The target is a PII-like signaling protein from Nitrosomonas: MKRIDIVVGADKIDELVDILLENKIRGYSIIRRISGLGARGHRTPEDVLNEEENVLVFLVCENDTAKALVESLQPKLKGFGGVCIVSDCLWVEGAAVSY

The starting design is an antibody Fv: VH: EVQLQESGPSLVKPSQTLSLTCSVTGDPDVGLALSWIRKFPGNKLEYMGYISYLGNTKYHPSLKSRISITRDTSKNQHYLQLSSVTTEDTATYYCANRSLDYWGEGTLVTVSA VL: DIVLTQSPATLSVTPGDSVSLSCRASQSVGSLLHWYQQKSHESPRLLIKYAGRRMSGIPSRFSGSGSGTDFTLSINSVETEDFGMYFCQQDYKFPYTFGGGTKLEIK

This is the structural model for those sequences.
Amino acid sequence: MKRIDIVVGADKIDELVDILLENKIRGYSIIRRISGLGARGHRTPEDVLNEEENVLVFLVCENDTAKALVESLQPKLKGFGGVCIVSDCLWVEGAAVSY
Amino acid sequence: EVQLQESGPSLVKPSQTLSLTCSVTGDPDVGLALSWIRKFPGNKLEYMGYISYLGNTKYHPSLKSRISITRDTSKNQHYLQLSSVTTEDTATYYCANRSLDYWGEGTLVTVSA
Amino acid sequence: DIVLTQSPATLSVTPGDSVSLSCRASQSVGSLLHWYQQKSHESPRLLIKYAGRRMSGIPSRFSGSGSGTDFTLSINSVETEDFGMYFCQQDYKFPYTFGGGTKLEIK
Repeated sequence: MKRIDIVVGADKIDELVDILLENKIRGYSIIRRISGLGARGHRTPEDVLNEEENVLVFLVCENDTAKALVESLQPKLKGFGGVCIVSDCLWVEGAAVSY
Repeated sequence: EVQLQESGPSLVKPSQTLSLTCSVTGDPDVGLALSWIRKFPGNKLEYMGYISYLGNTKYHPSLKSRISITRDTSKNQHYLQLSSVTTEDTATYYCANRSLDYWGEGTLVTVSA
Repeated sequence: DIVLTQSPATLSVTPGDSVSLSCRASQSVGSLLHWYQQKSHESPRLLIKYAGRRMSGIPSRFSGSGSGTDFTLSINSVETEDFGMYFCQQDYKFPYTFGGGTKLEIK
């Protein structure tokens, strides 16, 4: 299993969700109103302060789905900015929502 | 497969509102987010705007005062309205999904007195 | 707005020729540049996504290259079914824009 964490500006949520849906992702969680310094696309150190609200979207999926999703996301993140982190994870059964 | 079909009147008089429907069949989840594009005489394409999966809209700045994109998820239909049309709005109108890989057949709308 | 300039406006070729179509963006669009074919009385058909990713069902004689501001669609050994209009499109920055098109026609 892979966990995928995506940080983008709040103005990009609609585009991100549309990409997730087109890649057959049916389950994801959004954490809004996150704060941070230097959180921009391509992770440049020149970002001093981003006054725009960022969101964190995270999901868990199978390895092949994660590969396809990353291939779809990478050009977009290079373009409009954002970060995508992919981690190995163990899914432990629980409630339907994993927030 | 998503399938898209535009419908509406082919002739609209100046100053009236152009109203088009896009009917969506196939994958209902993919069909929730849609784009409208038009092609002018002379092969110029314009991306008019979109409605996202979450229901938010974004419009080309030159159209923002005149355009409305809406949907009815119970009918699997999307609607384009363009108010106060002129002869410069004569074009073939397309609906397409957000990634622009599924397009409707297009419908020619002529604005003429 | 990001202006996409396609050249040449018209390409007249004989079937079997190899051709290159140019698209230049007024500012960098990264790899967010896509290529469409439109034949008479048909809807646009997506050929190449993200500058170089050929879509499923598109013949291998089509290829795309480039990044930033300069992009090329190549057709190796043009076939009679390839004649028509070709458009580039960017979705890097709203409003999304199309190029003016290149007409590929029989010589």

The site spans two helical stretches and a loop. One stretch mixes acidic D14, E15, D18 and E22 with hydrophobic I13, V17 and L21, and the loop after it carries K24, R26 and Y28. The other presents E71, S72, P75, K76 and K78. The heavy chain starts over the first stretch and the loop, and the light chain over the second.

Binder residues are prefixed H: or L: and numbered sequentially along each chain; target residues have no prefix. All structures and binding outcomes here are computed, not measured.

## Variant 1: H:S99, L:L32 and L:Y92

The mutations are H:S99→Y, L:L32→Y and L:Y92→K. H:S99 hydrogen-bonds to E22 through both backbone and side chain, L:L32 rests against P75 and K76, and L:Y92 lies on G79.

Predicted binding is weaker. The complex cannot be modelled reliably, so the new contacts are unknown. Tyrosine may be too bulky at either site, but the three effects cannot be separated.

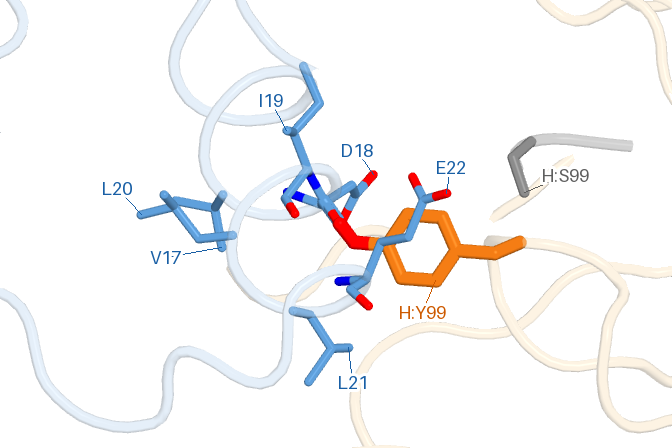
H:S99→Y beside target residues V17 through E22, with the old side chain gray, the new one orange and the target blue. Throughout, dashed lines are the polar contacts of just the one model drawn; some don't hold up in repeat predictions, and the text doesn't count them.

## Variant 2: H:D29

H:D29→F replaces a CDR-H1 aspartate that forms a salt bridge with R26.

This variant is expected to be a stronger binder and becomes the best design so far. The phenylalanine packs against R26. An aromatic ring can lie along an arginine and bury surface, which may be worth more than an exposed ion pair.

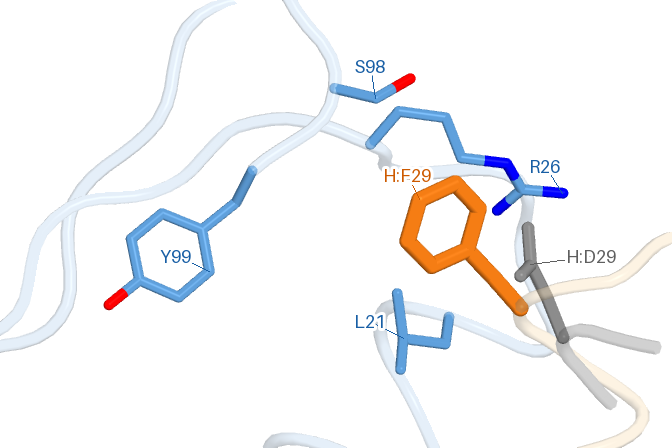
H:D29→F with target residues L21, R26, S98 and Y99.

## Variant 3: H:A33 and L:G30

H:A33→G removes a methyl group that grazes D18, while L:G30→D adds an acid where there is no lasting contact.

The pair is predicted to boost binding, and both are kept. H:G33 lightly touches D18 and E22, L:D30 just reaches K78, and H:L32 now packs against L21. Extra room by the acidic helix and a favorable charge near K78 are both plausible causes.

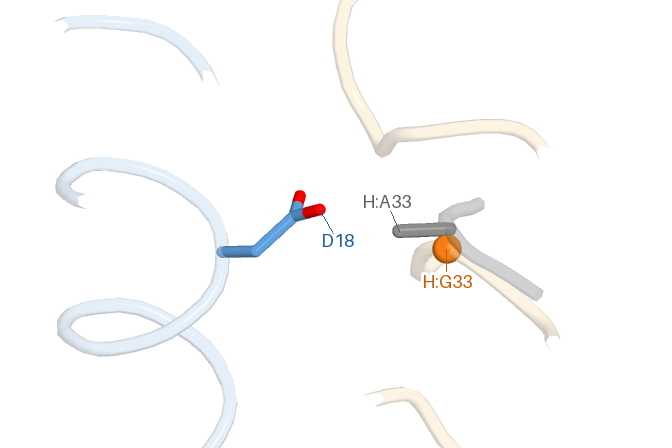
H:A33→G beside target D18.

## Variant 4: H:V30, H:L34 and L:R53

This variant combines H:V30→I, H:L34→V and L:R53→I. Neither heavy-chain residue holds a steady contact; L:R53 packs against E71 and hydrogen-bonds to its backbone.

Predicted binding is essentially unchanged, and the set is not kept. L:I53 retains the packing without the hydrogen bond, while framework residue L:K49 gains a salt bridge to E71, perhaps compensating. The heavy-chain replacements stay clear of the target.

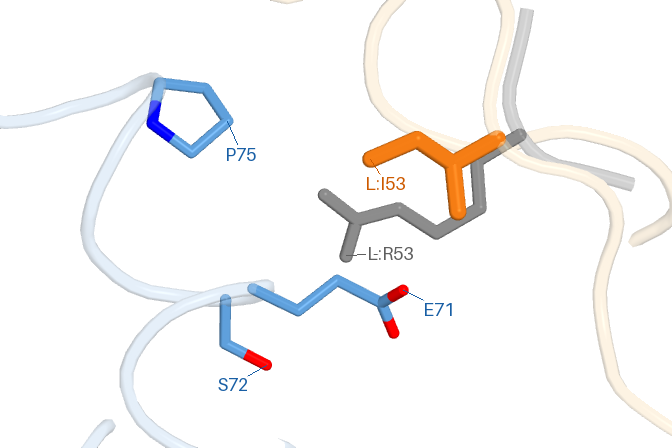
L:R53→I with target E71, S72 and P75.

## Variant 5: H:Y53 and L:L32

H:Y53→D alters a residue that covers L21 and makes a backbone hydrogen bond to D18. L:L32→I reshapes the side chain on P75.

Predicted binding is reduced. H:D53 contacts V17 and L21 and hydrogen-bonds to Y28, while L:I32 shifts to K76. Despite gains elsewhere in CDR-H2, H:N97, H:R98 and H:S99 all lose contacts with E22. The binder appears to shift at the expense of its CDR-H3 grip.

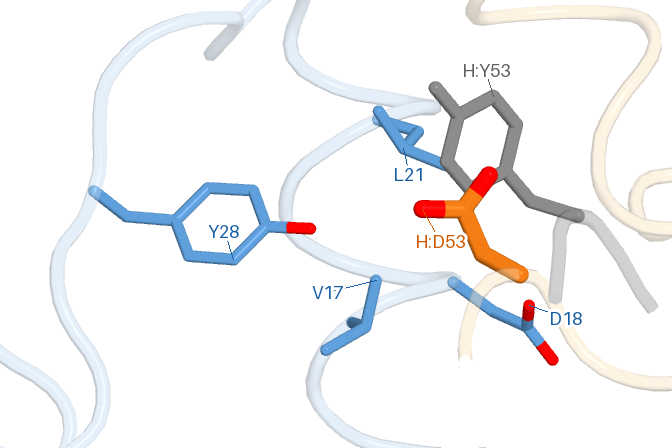
H:Y53→D among target V17, D18, L21 and Y28.

## Variant 6: H:Y53, L:D30 and L:S31

H:Y53→E again replaces the tyrosine on L21 and D18. It comes with L:D30→W and L:S31→N, whose original residues brush K78 and P75, respectively.

The result is expected to be a much weaker binder. H:E53 lies on V17 and L21, L:W30 meets G79, and L:N31 skims P75 and G79. CDR-H2 gains contacts with D14, but CDR-H3 loosens on E22 and L:L32 leaves P75. An acid probably suits this hydrophobic patch among target acids poorly, though the light-chain mutations may contribute.

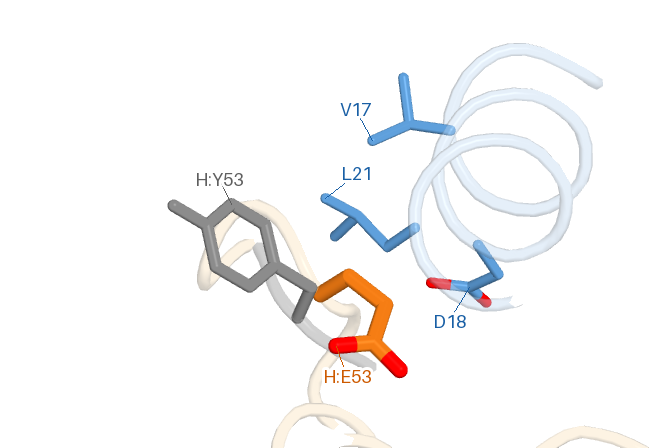
H:Y53→E with target V17, D18 and L21.

## Variant 7: H:P28

H:P28→T replaces a proline that only grazes R26.

The mutation is predicted to diminish binding. Threonine makes no lasting contact, and H:L32 comes off L21. Proline restricts the backbone, so its likely role is to shape CDR-H1.

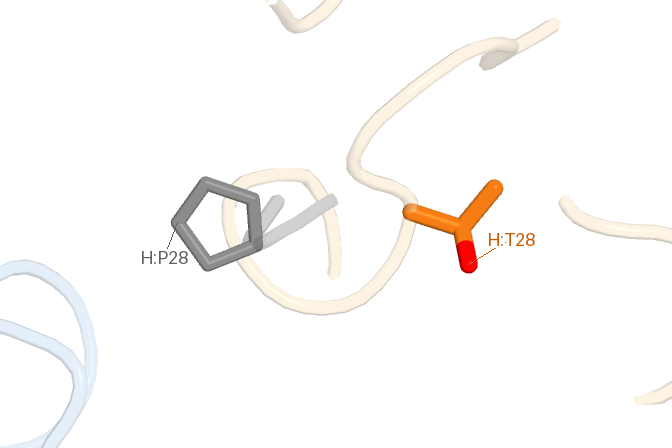
H:P28→T, with the old binder laid onto the new pose and no target residue close enough to draw.

## Variant 8: H:F29, H:G33 and H:Y53

Here H:F29→Y joins H:G33→S and H:Y53→M. H:F29 has no steady contact in the best design so far, H:G33 sits lightly against D18 and E22, and H:Y53 engages D18 and L21.

Predicted binding is far weaker. No dependable pose emerges, leaving no contacts to explain the loss or assign it to one mutation.

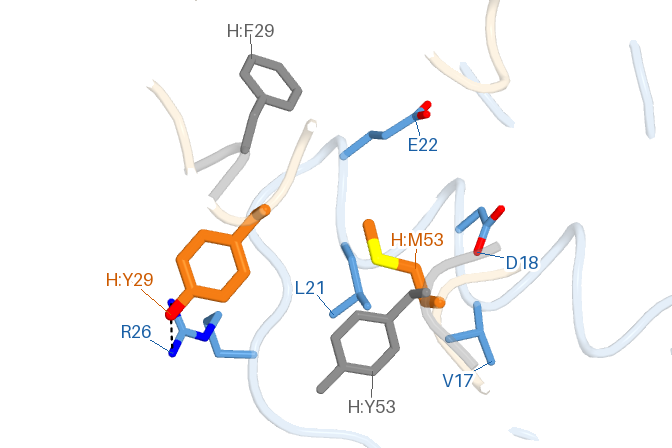
H:Y53→M and H:F29→Y with target V17, D18, L21, E22 and R26.

## Variant 9: H:R98

H:R98→Q neutralizes a CDR-H3 arginine that packs against D18, forms a salt bridge with it, and hydrogen-bonds to E22 through its backbone.

This single mutation is predicted to be severely damaging, and the binder's placement becomes uncertain. Glutamine can donate hydrogen bonds but is shorter and uncharged, which suggests that the acidic helix needs a long, positive side chain here.

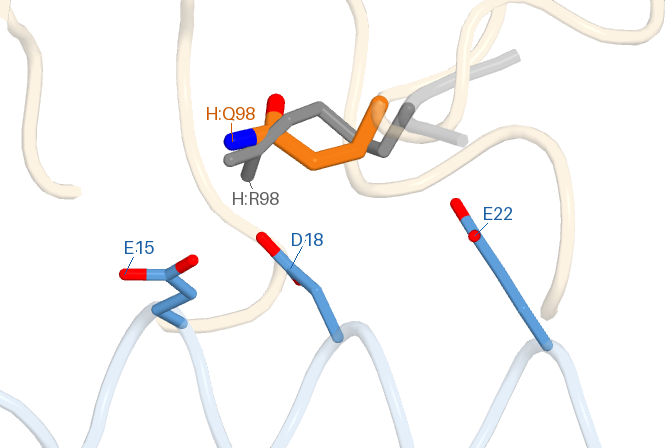
H:R98→Q facing target E15, D18 and E22.

## Variant 10: H:L32, L:S31 and L:R53

The mutations are H:L32→F, L:S31→N and L:R53→Q. H:L32 packs against L21, L:S31 brushes P75, and L:R53 holds E71 by packing and a hydrogen bond.

Together they are predicted to diminish binding sharply. H:F32 leaves L21 and only grazes E22, while L:N31 and L:Q53 merely skim P75. Giving up firm contacts on both helices is a likely cause, and the ring may be too large for its position.

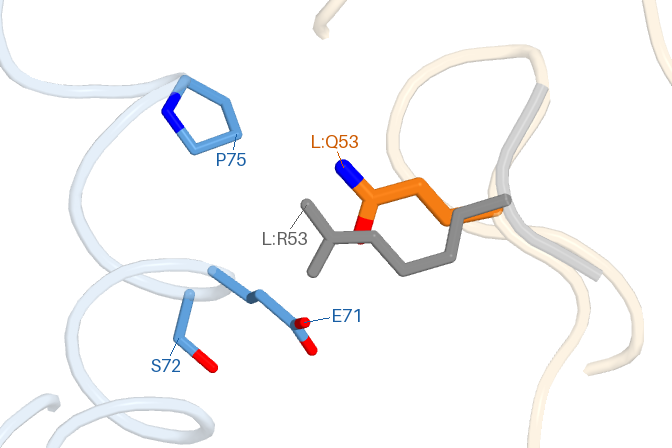
L:R53→Q near target E71, S72 and P75.

## Variant 11: H:V30, L:R53 and L:P95

H:V30→I and L:R53→I return, now with L:P95→I. Of the original residues, only L:R53 engages the target steadily, at E71.

Predicted binding is improved, and all three are carried forward. L:I53 packs against E71, while the other two make no steady contact. The contacts do not explain the gain. Comparison with variant 4 points to an indirect benefit from L:P95→I, from retaining H:L34, or from both.

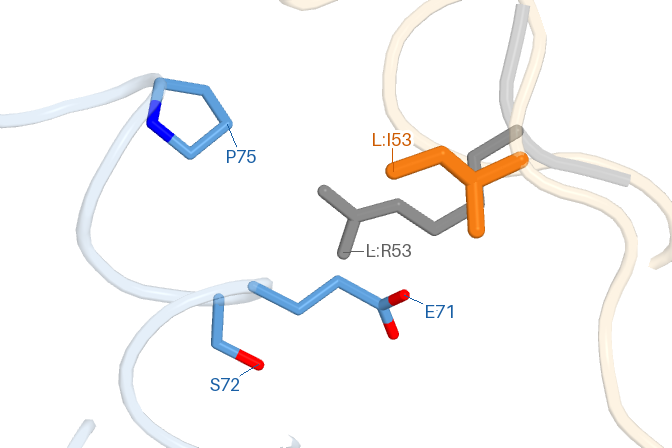
L:R53→I against target E71, S72 and P75.

## Variant 12: H:G33, H:N97 and H:S99

H:G33→S, H:N97→F and H:S99→L all lie near E22. H:G33 touches it and D18 lightly, while H:N97 and H:S99 hydrogen-bond to it.

Predicted binding is greatly reduced. H:S33 gains a hydrogen bond to D18, but H:F97 hardly reaches E22 and H:L99 only packs against it and I19. H:R98 also loses its bond to E22. Surrounding a carboxylate with nonpolar groups in place of hydrogen-bond donors is probably costly.

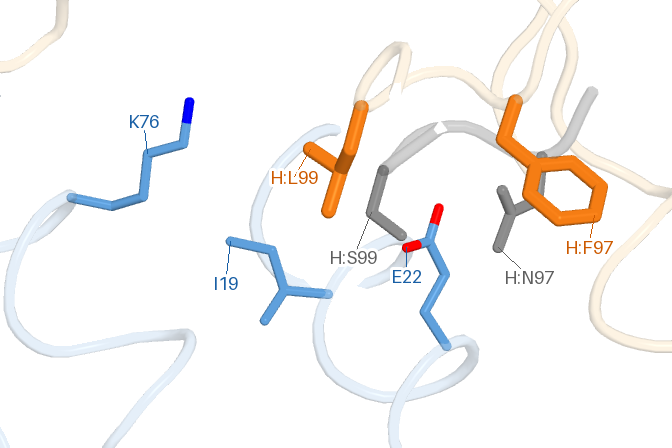
H:S99→L and H:N97→F with target I19, E22 and K76.

## Variant 13: H:Y50, H:L54 and L:L32

H:Y50→F removes a hydroxyl from a residue grazing D14, H:L54→F enlarges the side chain on V17, and L:L32→D puts an acid in place of the leucine on P75.

This variant is expected to be a far weaker binder, and its pose is unreliable. Aspartate seems a poor partner for the nonpolar ring of P75, although crowding at V17 could also matter.

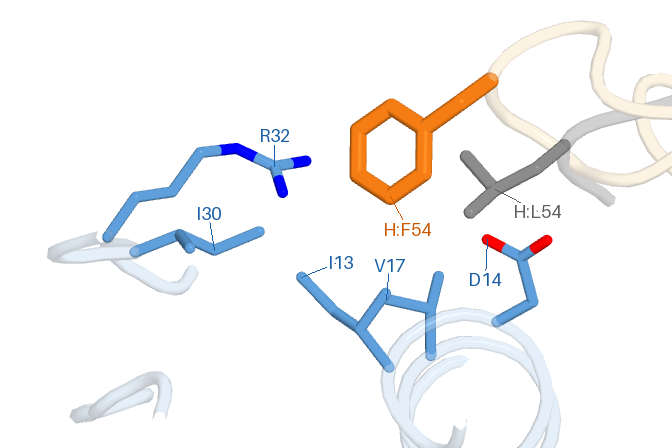
H:L54→F with target I13, D14, V17, I30 and R32.

## Variant 14: H:G33

H:G33→S now appears alone, at the glycine that lightly touches D18 and E22.

Predicted binding is weaker. Serine hydrogen-bonds to D18, and an unfavorable approach of H:D101 to E22 disappears, but H:L32 leaves L21. Since the earlier move from alanine to glycine accompanied a gain, this position may have little room for any side chain.

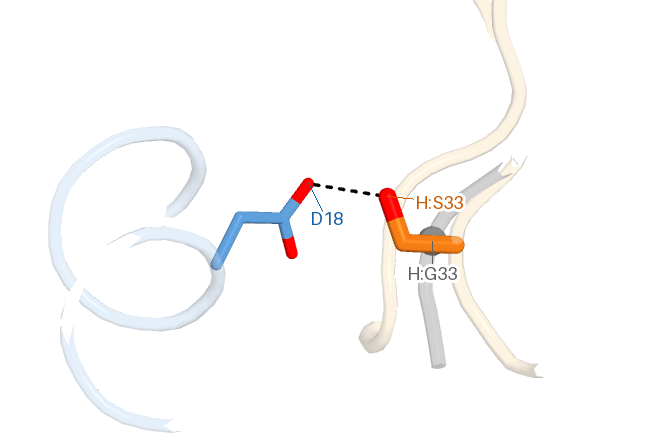
H:G33→S beside target D18.

## Variant 15: H:L32, H:D101 and L:F94

H:L32→A trims the leucine on L21, H:D101→Q neutralizes an acid close to E22, and L:F94→E replaces a residue with no steady contact.

The combination is predicted to be advantageous and is kept. H:A32 and H:Q101 make no lasting contacts, and L:E94 sits near the like-charged E15. H:R98, however, gains a salt bridge to D14 and packing against E15, while H:D27 pairs with R26. These gains and reduced repulsion at E22 may outweigh the costs, though no single mutation can be credited.

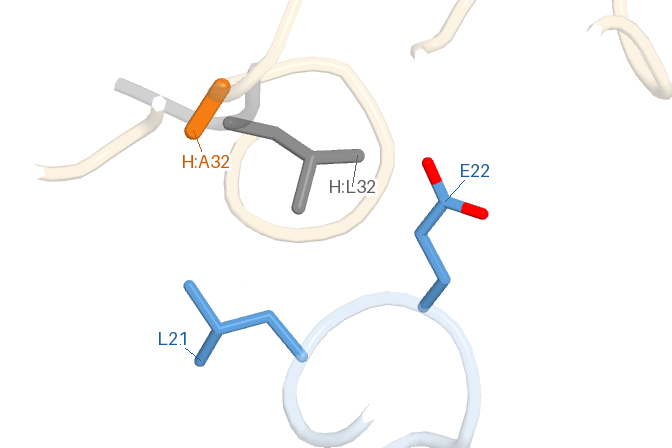
H:L32→A near target L21 and E22.

## The resulting design

Variant 15 is the best overall, with a confidently modelled interface and far stronger predicted binding than the start. It carries H:D29→F, H:V30→I, H:L32→A, H:A33→G, H:D101→Q, L:G30→D, L:R53→I, L:F94→E and L:P95→I.

Its sequence is: VH: EVQLQESGPSLVKPSQTLSLTCSVTGDPFIGAGLSWIRKFPGNKLEYMGYISYLGNTKYHPSLKSRISITRDTSKNQHYLQLSSVTTEDTATYYCANRSLQYWGEGTLVTVSA VL: DIVLTQSPATLSVTPGDSVSLSCRASQSVDSLLHWYQQKSHESPRLLIKYAGIRMSGIPSRFSGSGSGTDFTLSINSVETEDFGMYFCQQDYKEIYTFGGGTKLEIK

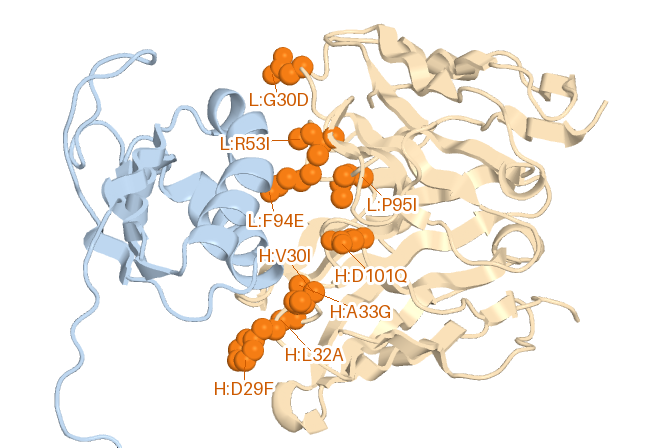
The whole final complex, with the target pale blue, the binder pale orange and side chains that differ from the start as orange spheres.

## What the predictions favor

On the acidic helix, the predictions favor positive charge and hydrogen-bond donors. H:R98 has the clearest support, pairing with D14 and D18. Small polar residues complete the grip: H:N97 and H:S99 on E22, and H:S52 and H:N56 on D14.

The adjoining patch favors aromatic and aliphatic cover, with H:F29 on L21 and R26, H:Y53 on V17 and L21, and H:L54 on V17. H:D27 supplies an acid for R26, while proline at H:28 and glycine at H:33 probably preserve the fit.

On the second helix, L:L32 and L:Y50 cover P75, and L:I53 packs against E71. Opposite charges surround them: L:K49 with E71, L:D91 with K76, and L:D30 with K78.

The predictions argue against neutralizing H:R98, adding a serine at H:33 or putting threonine at H:28. Bulky replacements around E22, acids at H:53 and substitutions at L:32 also look unfavorable, though these appear only in combinations. A new hydrogen bond does not by itself mean stronger predicted binding, and the like-charge pairing of L:E94 with E15 remains a possible weakness.